Fitting a nanobody to ribosomal protein S9

The surface this nanobody covers on archaeal 30S ribosomal protein S9 is mostly helical, with exposed leucine, isoleucine and methionine side chains set among acidic and basic ones. All structures and binding effects described here are computed predictions rather than experimental measurements.

The target sequence: MTNKKTINTSGKRKQAIARASLKAGKGTVTINNISIDVYSPEMAKLRIQEPLILAGARAKGVNVRIKVRGGGVTGQADAVRLALAKALAEHDNTLKQVFLDYDRQLLVADVRRKESSKPNSHGQARAKRQKSYR

The starting nanobody: QVQLVESGGGMVQPGGSLRLSCAASGFAVIDYHMSWVRRAPGKGPEWVSVIIKNSNYASYADSVEGRFTISRDNAKNTLYLQMNSLKPEDTALYYCAREDRTDDGPTYYWGQGTQVTVSS

The predicted pose of the binder on its target:
């Protein structure tokens, strides 16, 4: 008994940061030590479960433990969703295209560079507090 | 404007079959990811199946794999769920769903659901 490979991924949405740890198992998924099956609110649970339904049987052979902190309910759900999908795709590379075809944000962190990306060249858009943009 | 109307539910004995329909209006079913979600008595929603837009890729919850088939008829703008070998634990209100991607979180359009009851 020896080599248990563990896949570690992360996801960030707004202020929420999630970290997923995936290893061989029987299909359990926990978020902050609580089963995903009782995650609330129900709409957030459905959204977090999207990578699982897309993976289907390919998710049966793994357990995934996810820790998430920061942000609000929506941000945490999206951070968890991203970390989970990245872990599944790393575990089974055939899921990569499935996830991209369904929702690119399952595998690609929020690319809204702080909404600060504006048509101007660099300087004016972030001229002030670094930030952002409009 | 967006509307989903499920039908085809009913009572059936274990081992029986039903085909659920979801008539869509306000959009074309081929252009969106479509899914079936069910809610059993006293339980929260559970994904049953999903079919990806512009493709034939479909996936199923483990509990229904091999027994249920999702499909769509683009000419009738209708999503289907063929349910075979039905079991009492398939008893639930079945909803057709369309995902609507937004920047600020998930939005799903749902129909009113159609009841499936599997009992002797």
């Amino acid at each position: 008994m020896t080599n248990k490979k563990t896949i570690n991924t992360s996801g960030k949405r707004k202020q929420a940061i999630a970290r997923a740890s995936l290893k061989a198992g029987k299909g359990t998924v926990t978020i902050n030590n609580i089963s995903i099956d009782v995650y609330s609110p129900e709409m957030a649970k459905l959204r977090i479960q999207e990578p699982l339904i897309l993976a289907g049987a390919r998710a049966k052979g793994v357990n995934v433990r996810i820790k998430v902190r920061g942000g609000g309910v929506t941000g945490q759900a999206d951070a968890v969703r991203l970390a989970l999908a990245k872990a599944l795709a790393e575990h089974d590379n055939t899921l990569k295209q499935v996830f991209l075809d369904y929702d690119r944000q399952l595998l690609v962190a929020d690319v809204r560079r702080k909404e600060s990306s504006k048509p101007n060249s660099h300087g004016q858009a972030r001229a002030k507090r670094q930030k952002s943009y409009r | 404007q967006v509307q989903l109307v499920e039908s085809g539910g009913g009572m059936v004995q274990p081992g029986g079959s039903l085909r659920l329909s979801c008539a869509a209006s306000g959009f074309a079913v081929i252009d969106y990811h479509m899914s079936w979600v069910r809610r059993a008595p006293g339980k929260g929603p559970e994904w049953v199946s999903v079919i990806i837009k512009n493709s034939n890729y479909a996936s199923y919850a483990d509990s229904v794999e091999g027994r249920f088939t999702i499909s769509r008829d683009n000419a009738k703008n209708t999503l289907y769920l063929q349910m075979n070998s039905l079991k009492p634990e398939d008893t639930a209100l079945y909803y057709c769903a369309r995902e609507d991607r937004t920047d600020d979180g998930p939005t799903y359009y749902w129909g009113q659901g159609t009841q499936v009851t599997v009992s002797s």

Residues are numbered sequentially along each chain, not by an antibody scheme. The binder meets the target with its framework and its loops, CDR1, CDR2 and CDR3. Each round makes substitutions in the template, the best design so far.

Problem: How does binding shift, if at all, with Ser59Asp + Pro106Leu?

Solution: Predicted binding shifts sharply downward. In the template, CDR2's Ser59 hydrogen-bonds to the backbone of target Ile53 and Leu54, while CDR3's Pro106 rests against target Arg47. The variant has no reliable placement. Aspartate may be a poor partner for that backbone, but either substitution could be responsible.

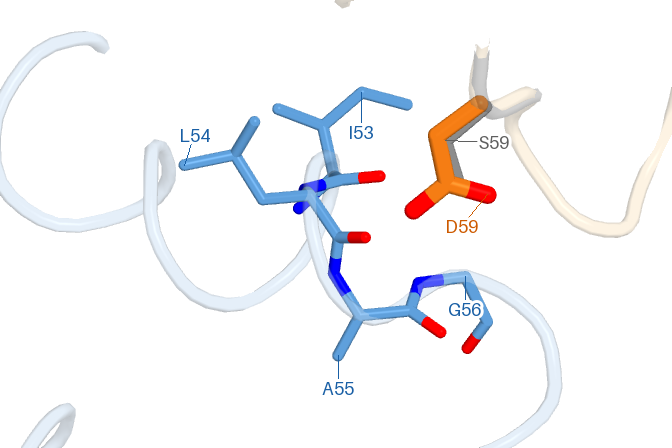
Ser59Asp laid onto the template's pose near target Ile53 and Leu54, with the old side chain gray, the new one orange and target residues blue. Each close-up shows one of several predicted models, with close polar atoms joined by dashes; the text goes by what most predictions agree on, which may be fewer bonds.

Problem: Would Ile52Asp + Arg101Glu strengthen the binder's grip?

Solution: No, the modelled grip is far weaker, with no convincing pose. Ile52 in CDR2 normally touches target Leu54, and Arg101 in CDR3 touches target Asp103. Putting one carboxylate beside a leucine and another beside an acid could be costly at both sites.

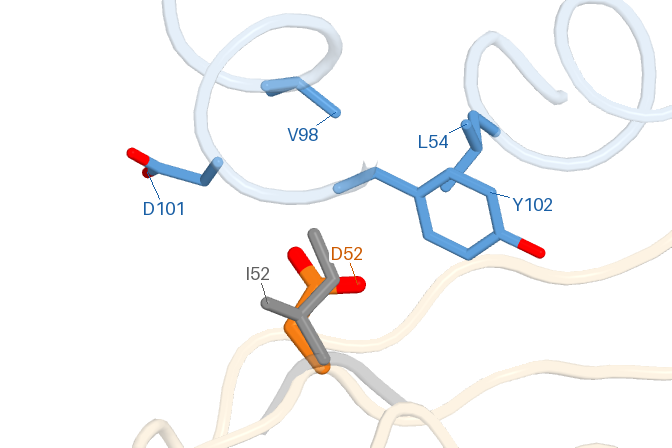
Ile52Asp overlaid on the template's pose, with target Leu54, Val98 and Tyr102.

Problem: After Asp103Tyr, how well does the nanobody bind?

Solution: Much less well, the prediction says. The binder's Asp103, in CDR3, hydrogen-bonds through its backbone to target Arg13. Tyrosine keeps those backbone atoms, so this contact alone does not explain why the variant's pose becomes uncertain.

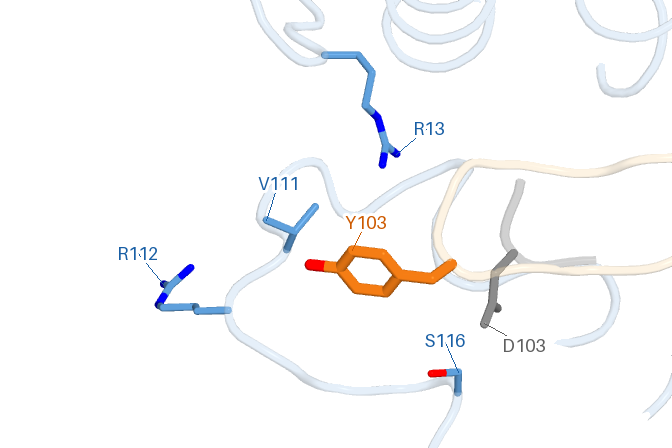
The binder's Asp103Tyr, with target Arg13, Val111 and Arg112.

Problem: Does Ala28Thr + Ile52Leu shift binding?

Solution: It shifts far downward in the computation, leaving no dependable pose. Ala28 in CDR1 has no lasting target contact, whereas Ile52 leans on target Leu54. Leucine's different branching might disturb that fit in this template, but the substitutions are not tested separately.

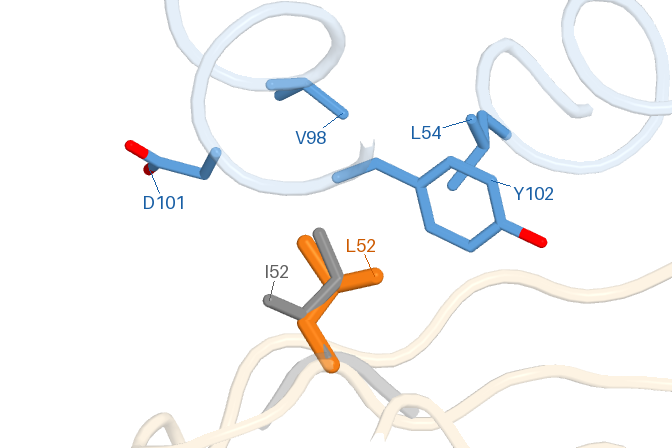
Ile52Leu placed on the template's pose, with target Leu54, Val98 and Tyr102.

Problem: Would Tyr57Phe tighten the hold on the target?

Solution: No, it greatly loosens the predicted hold. Tyr57 in CDR2 hydrogen-bonds to target Arg58 and the Leu54 backbone, and lies against target Val98. Phenylalanine keeps the ring but lacks the hydroxyl. The variant cannot be placed with confidence, suggesting that the hydroxyl's bonds help anchor this loop.

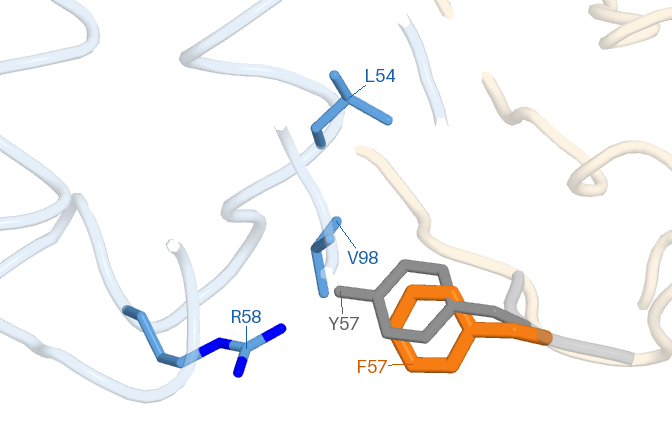
Tyr57Phe superimposed on the template's pose, with target Leu54, Arg58 and Val98.

Problem: How well does the binder do after His33Ile?

Solution: It is expected to bind far less well. His33 in CDR1 hydrogen-bonds to the backbone of target Asp101 and Tyr102 and sits against that tyrosine. Isoleucine's side chain cannot form hydrogen bonds, which may be why no clear binding arrangement emerges.

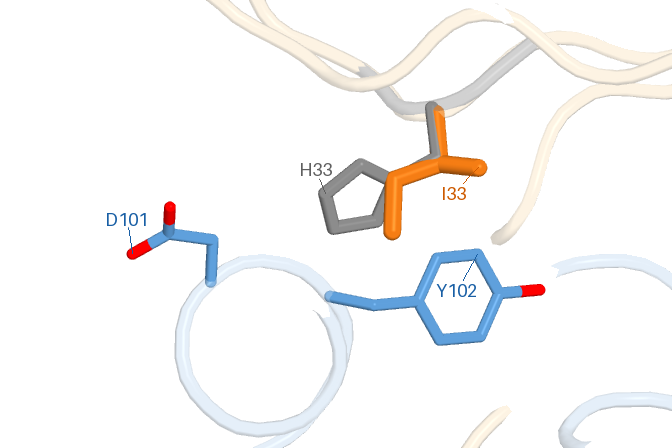
His33Ile overlaid on the template's pose, with target Asp101 and Tyr102.

Problem: Which way, if either, does Tyr108Asn move binding?

Solution: Predicted binding falls steeply, and the pose is unresolved. Tyr108 in CDR3 touches target Met43 and hydrogen-bonds to target Glu50. Asparagine is also polar, but probably too short to do both jobs.

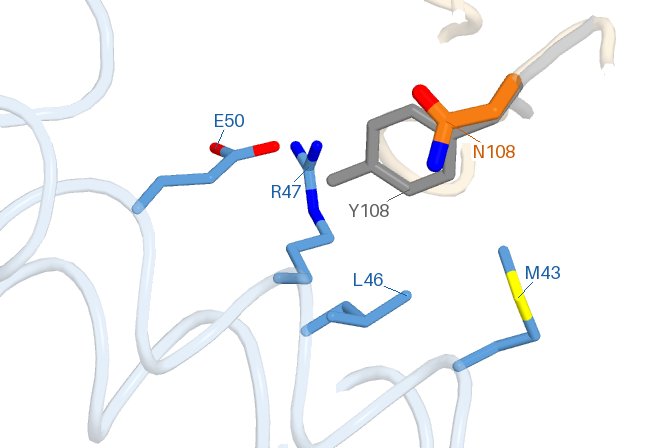
Tyr108Asn placed on the template's pose, with target Met43, Leu46 and Glu50.

Problem: Would Val50Ala + Arg101Thr give a firmer grip?

Solution: No, the computed grip is much weaker. Val50 in CDR2 meets target Leu54, and Arg101 meets target Asp103. Both replacements are smaller and may leave gaps, though without a trustworthy pose or separate tests, the cause stays open.

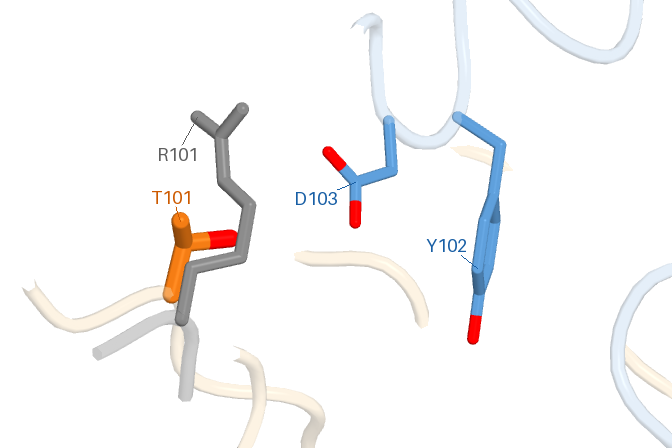
Arg101Thr laid onto the template's pose, with target Tyr102 and Asp103.

Problem: After Pro106Tyr, how well does the nanobody bind?

Solution: Better than before, by prediction. Where proline touches only target Arg47, tyrosine spreads across target Met43, Ala44, Arg47 and Thr74. The broader packing apparently outweighs a drawback, as the binder's Arg101 now sits near the like charges of target Arg47 and Arg81. This variant replaces the starting design as the template.

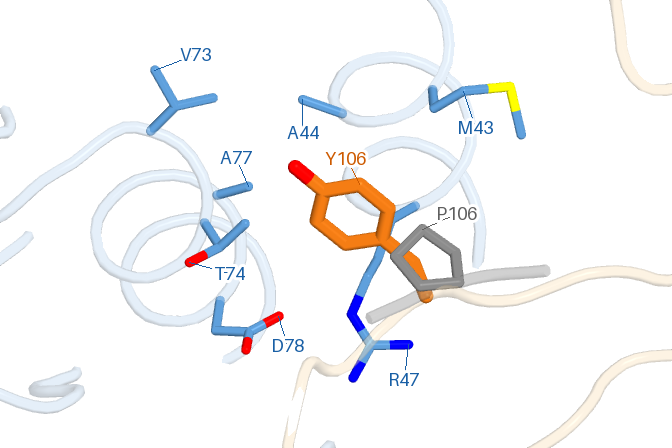
Pro106Tyr, with target Met43, Ala44, Arg47 and Thr74.

Problem: How does binding respond to Tyr106Asp?

Solution: Modelled binding drops heavily, so Tyr106 stays. The substitution removes the ring covering target Met43, Ala44, Arg47 and Thr74, and no reliable pose remains. Aspartate could in principle pair with target Arg47, but lost packing and the nearby target acids Glu50 and Asp78 may count for more.

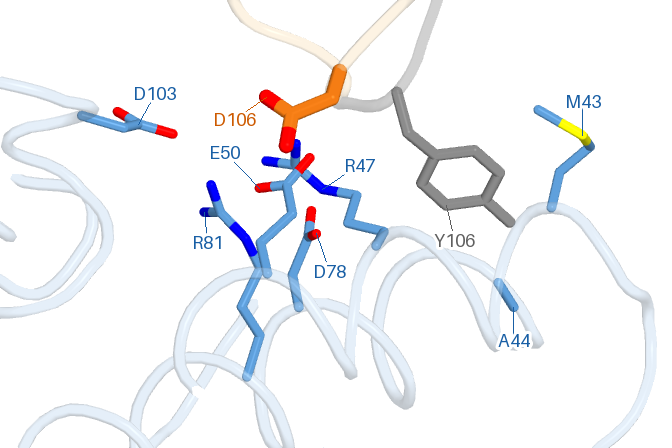
Tyr106Asp overlaid on the template's pose, with target Met43, Arg47, Glu50 and Asp78.

Problem: Would Ile52Leu + Glu99Arg strengthen the grip?

Solution: Yes, it strengthens predicted binding, and both substitutions enter the template. Glu99 in CDR3 sits close to the like charge of target Glu50. Arg99 instead forms salt bridges with target Glu50 and Asp103 and keeps a hydrogen bond to target Tyr102, although it lies near the positive target Arg81. Position 52 trades its contact with target Leu54 for one with Tyr102. Elsewhere, the binder's Arg101 is no longer close to the target arginines, and Tyr106 leaves target Ala44. Turning repulsion into attraction is a plausible source of the gain, but no variant isolates Glu99Arg.

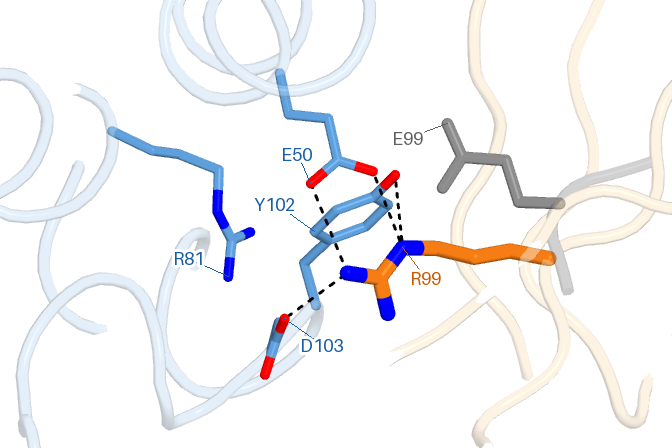
Glu99Arg, with target Glu50, Arg81, Tyr102 and Asp103.

Problem: How well does the design bind with Tyr106Leu?

Solution: It is predicted to bind about as well as before, and the template stands. Tyr106 now touches and hydrogen-bonds to target Arg47 and Glu50, whereas leucine keeps only the packing against Arg47. The pose shifts, with framework Pro45 leaving target Met43 and gaining a backbone hydrogen bond to target Lys45, which may offset the loss.

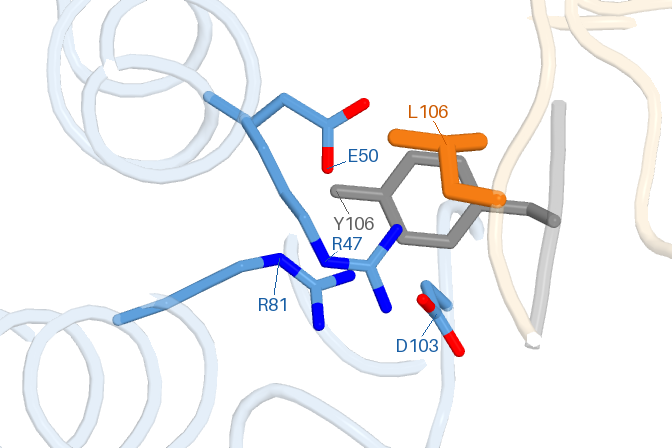
Tyr106Leu, with target Arg47, Glu50 and Arg81.

Problem: Does binding shift with Tyr106Gln + Tyr109Gln?

Solution: Computed binding hardly shifts, and neither substitution is kept. Gln106 gives up tyrosine's contacts with target Arg47 and Glu50, while position 109 has no persistent contact before or after. The binder's Pro45 again swaps target Met43 for Lys45. Tyrosine's contacts at 106 seem dispensable in this template.

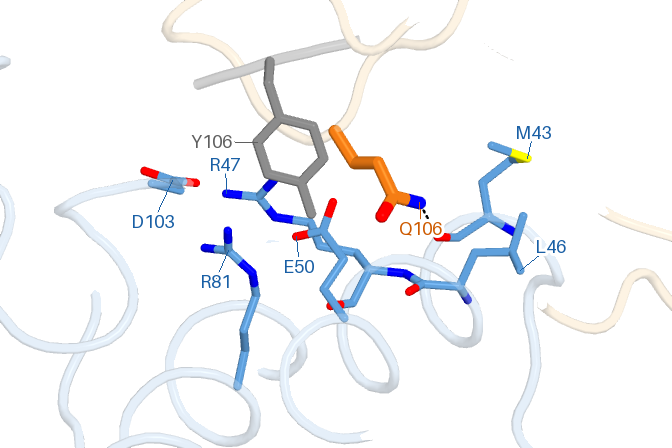
Tyr106Gln, with target Met43, Arg47 and Glu50.

Problem: Would Arg101Asn improve the binder's hold?

Solution: No, predicted binding stays roughly where it is, and Arg101 remains. Neither side chain engages the target consistently in this setting, which probably explains the tolerance. Target Met43 simply changes framework partners, from Pro45 to Trp110.

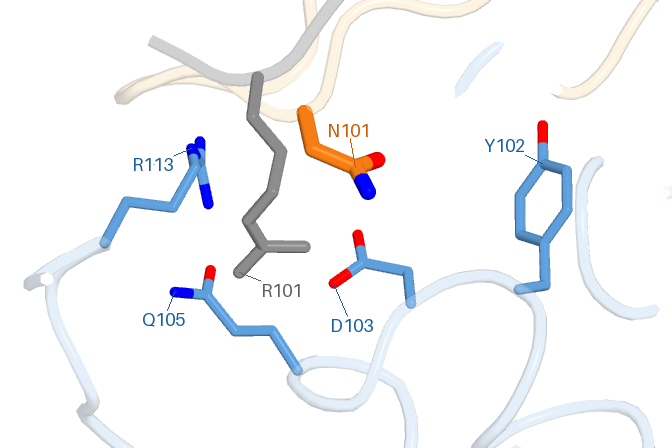
Arg101Asn, with target Tyr102, Asp103 and Gln105.

Problem: After Tyr106Pro, which restores the starting residue, how well does the nanobody bind?

Solution: About as well as before in the prediction, so the template keeps tyrosine. Proline loses the contact with target Glu50, but touches target Arg47 and Arg81 and hydrogen-bonds to Arg47 through its backbone. The binder's Asp104 gains a salt bridge to target Lys14 and a backbone hydrogen bond to target Arg47, while His33 loses its bond to target Asp101. Tyrosine's earlier advantage seems to fade once Leu52 and Arg99 are present, a reminder that a substitution's value can depend on the rest of the design.

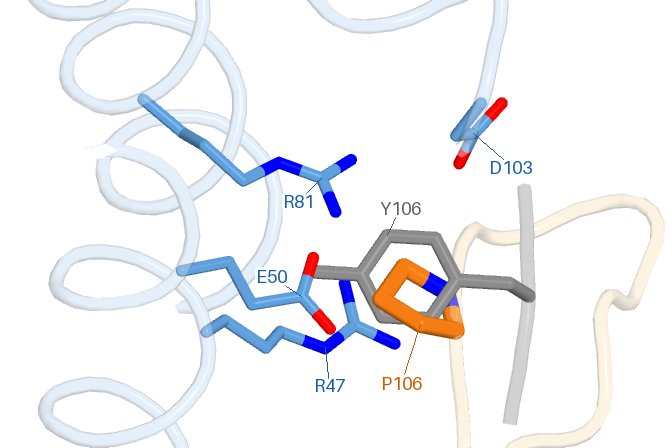
Tyr106Pro, with target Arg47, Glu50 and Arg81.

The best design overall carries Ile52Leu + Glu99Arg + Pro106Tyr. It is predicted to bind far better than the starting nanobody, with a confidently modelled interface.

Its sequence: QVQLVESGGGMVQPGGSLRLSCAASGFAVIDYHMSWVRRAPGKGPEWVSVILKNSNYASYADSVEGRFTISRDNAKNTLYLQMNSLKPEDTALYYCARRDRTDDGYTYYWGQGTQVTVSS

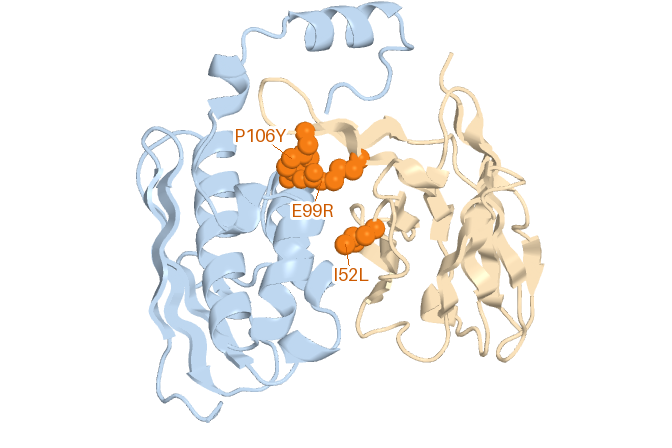
The whole final complex, with the target pale blue, the binder pale orange and the side chains of Ile52Leu + Glu99Arg + Pro106Tyr as orange spheres.

So what does this target want? The predictions favor a binder that covers its nonpolar helical surface and answers the surrounding polar groups. In the best design, Pro45, Trp47, Val50 and Trp110 cover target Met43, Leu46, Ile53 and Leu54 between them, while Arg39 and Asp62 pair with target Glu42 and Lys60. Of these binder residues, only Val50 is ever varied, so their importance is largely inferred from the structure.

Single substitutions make a firmer case for rings that can also hydrogen-bond: histidine at binder position 33 and tyrosine at 57 and 108. The predictions also favor arginine at 99, facing target Glu50 and Asp103, together with leucine at 52 against target Tyr102. Tyrosine at 106 helps before that pair arrives; afterward, leucine, glutamine and proline do about as well. The changes to avoid are removing the hydrogen-bonding rings or the hydroxyl at 57, placing aspartate at 106, and replacing the binder's Asp103 with tyrosine. Acids at 52 or 59, beside target Leu54, and a smaller side chain at 50 also look unfavorable, though that evidence comes only from paired substitutions.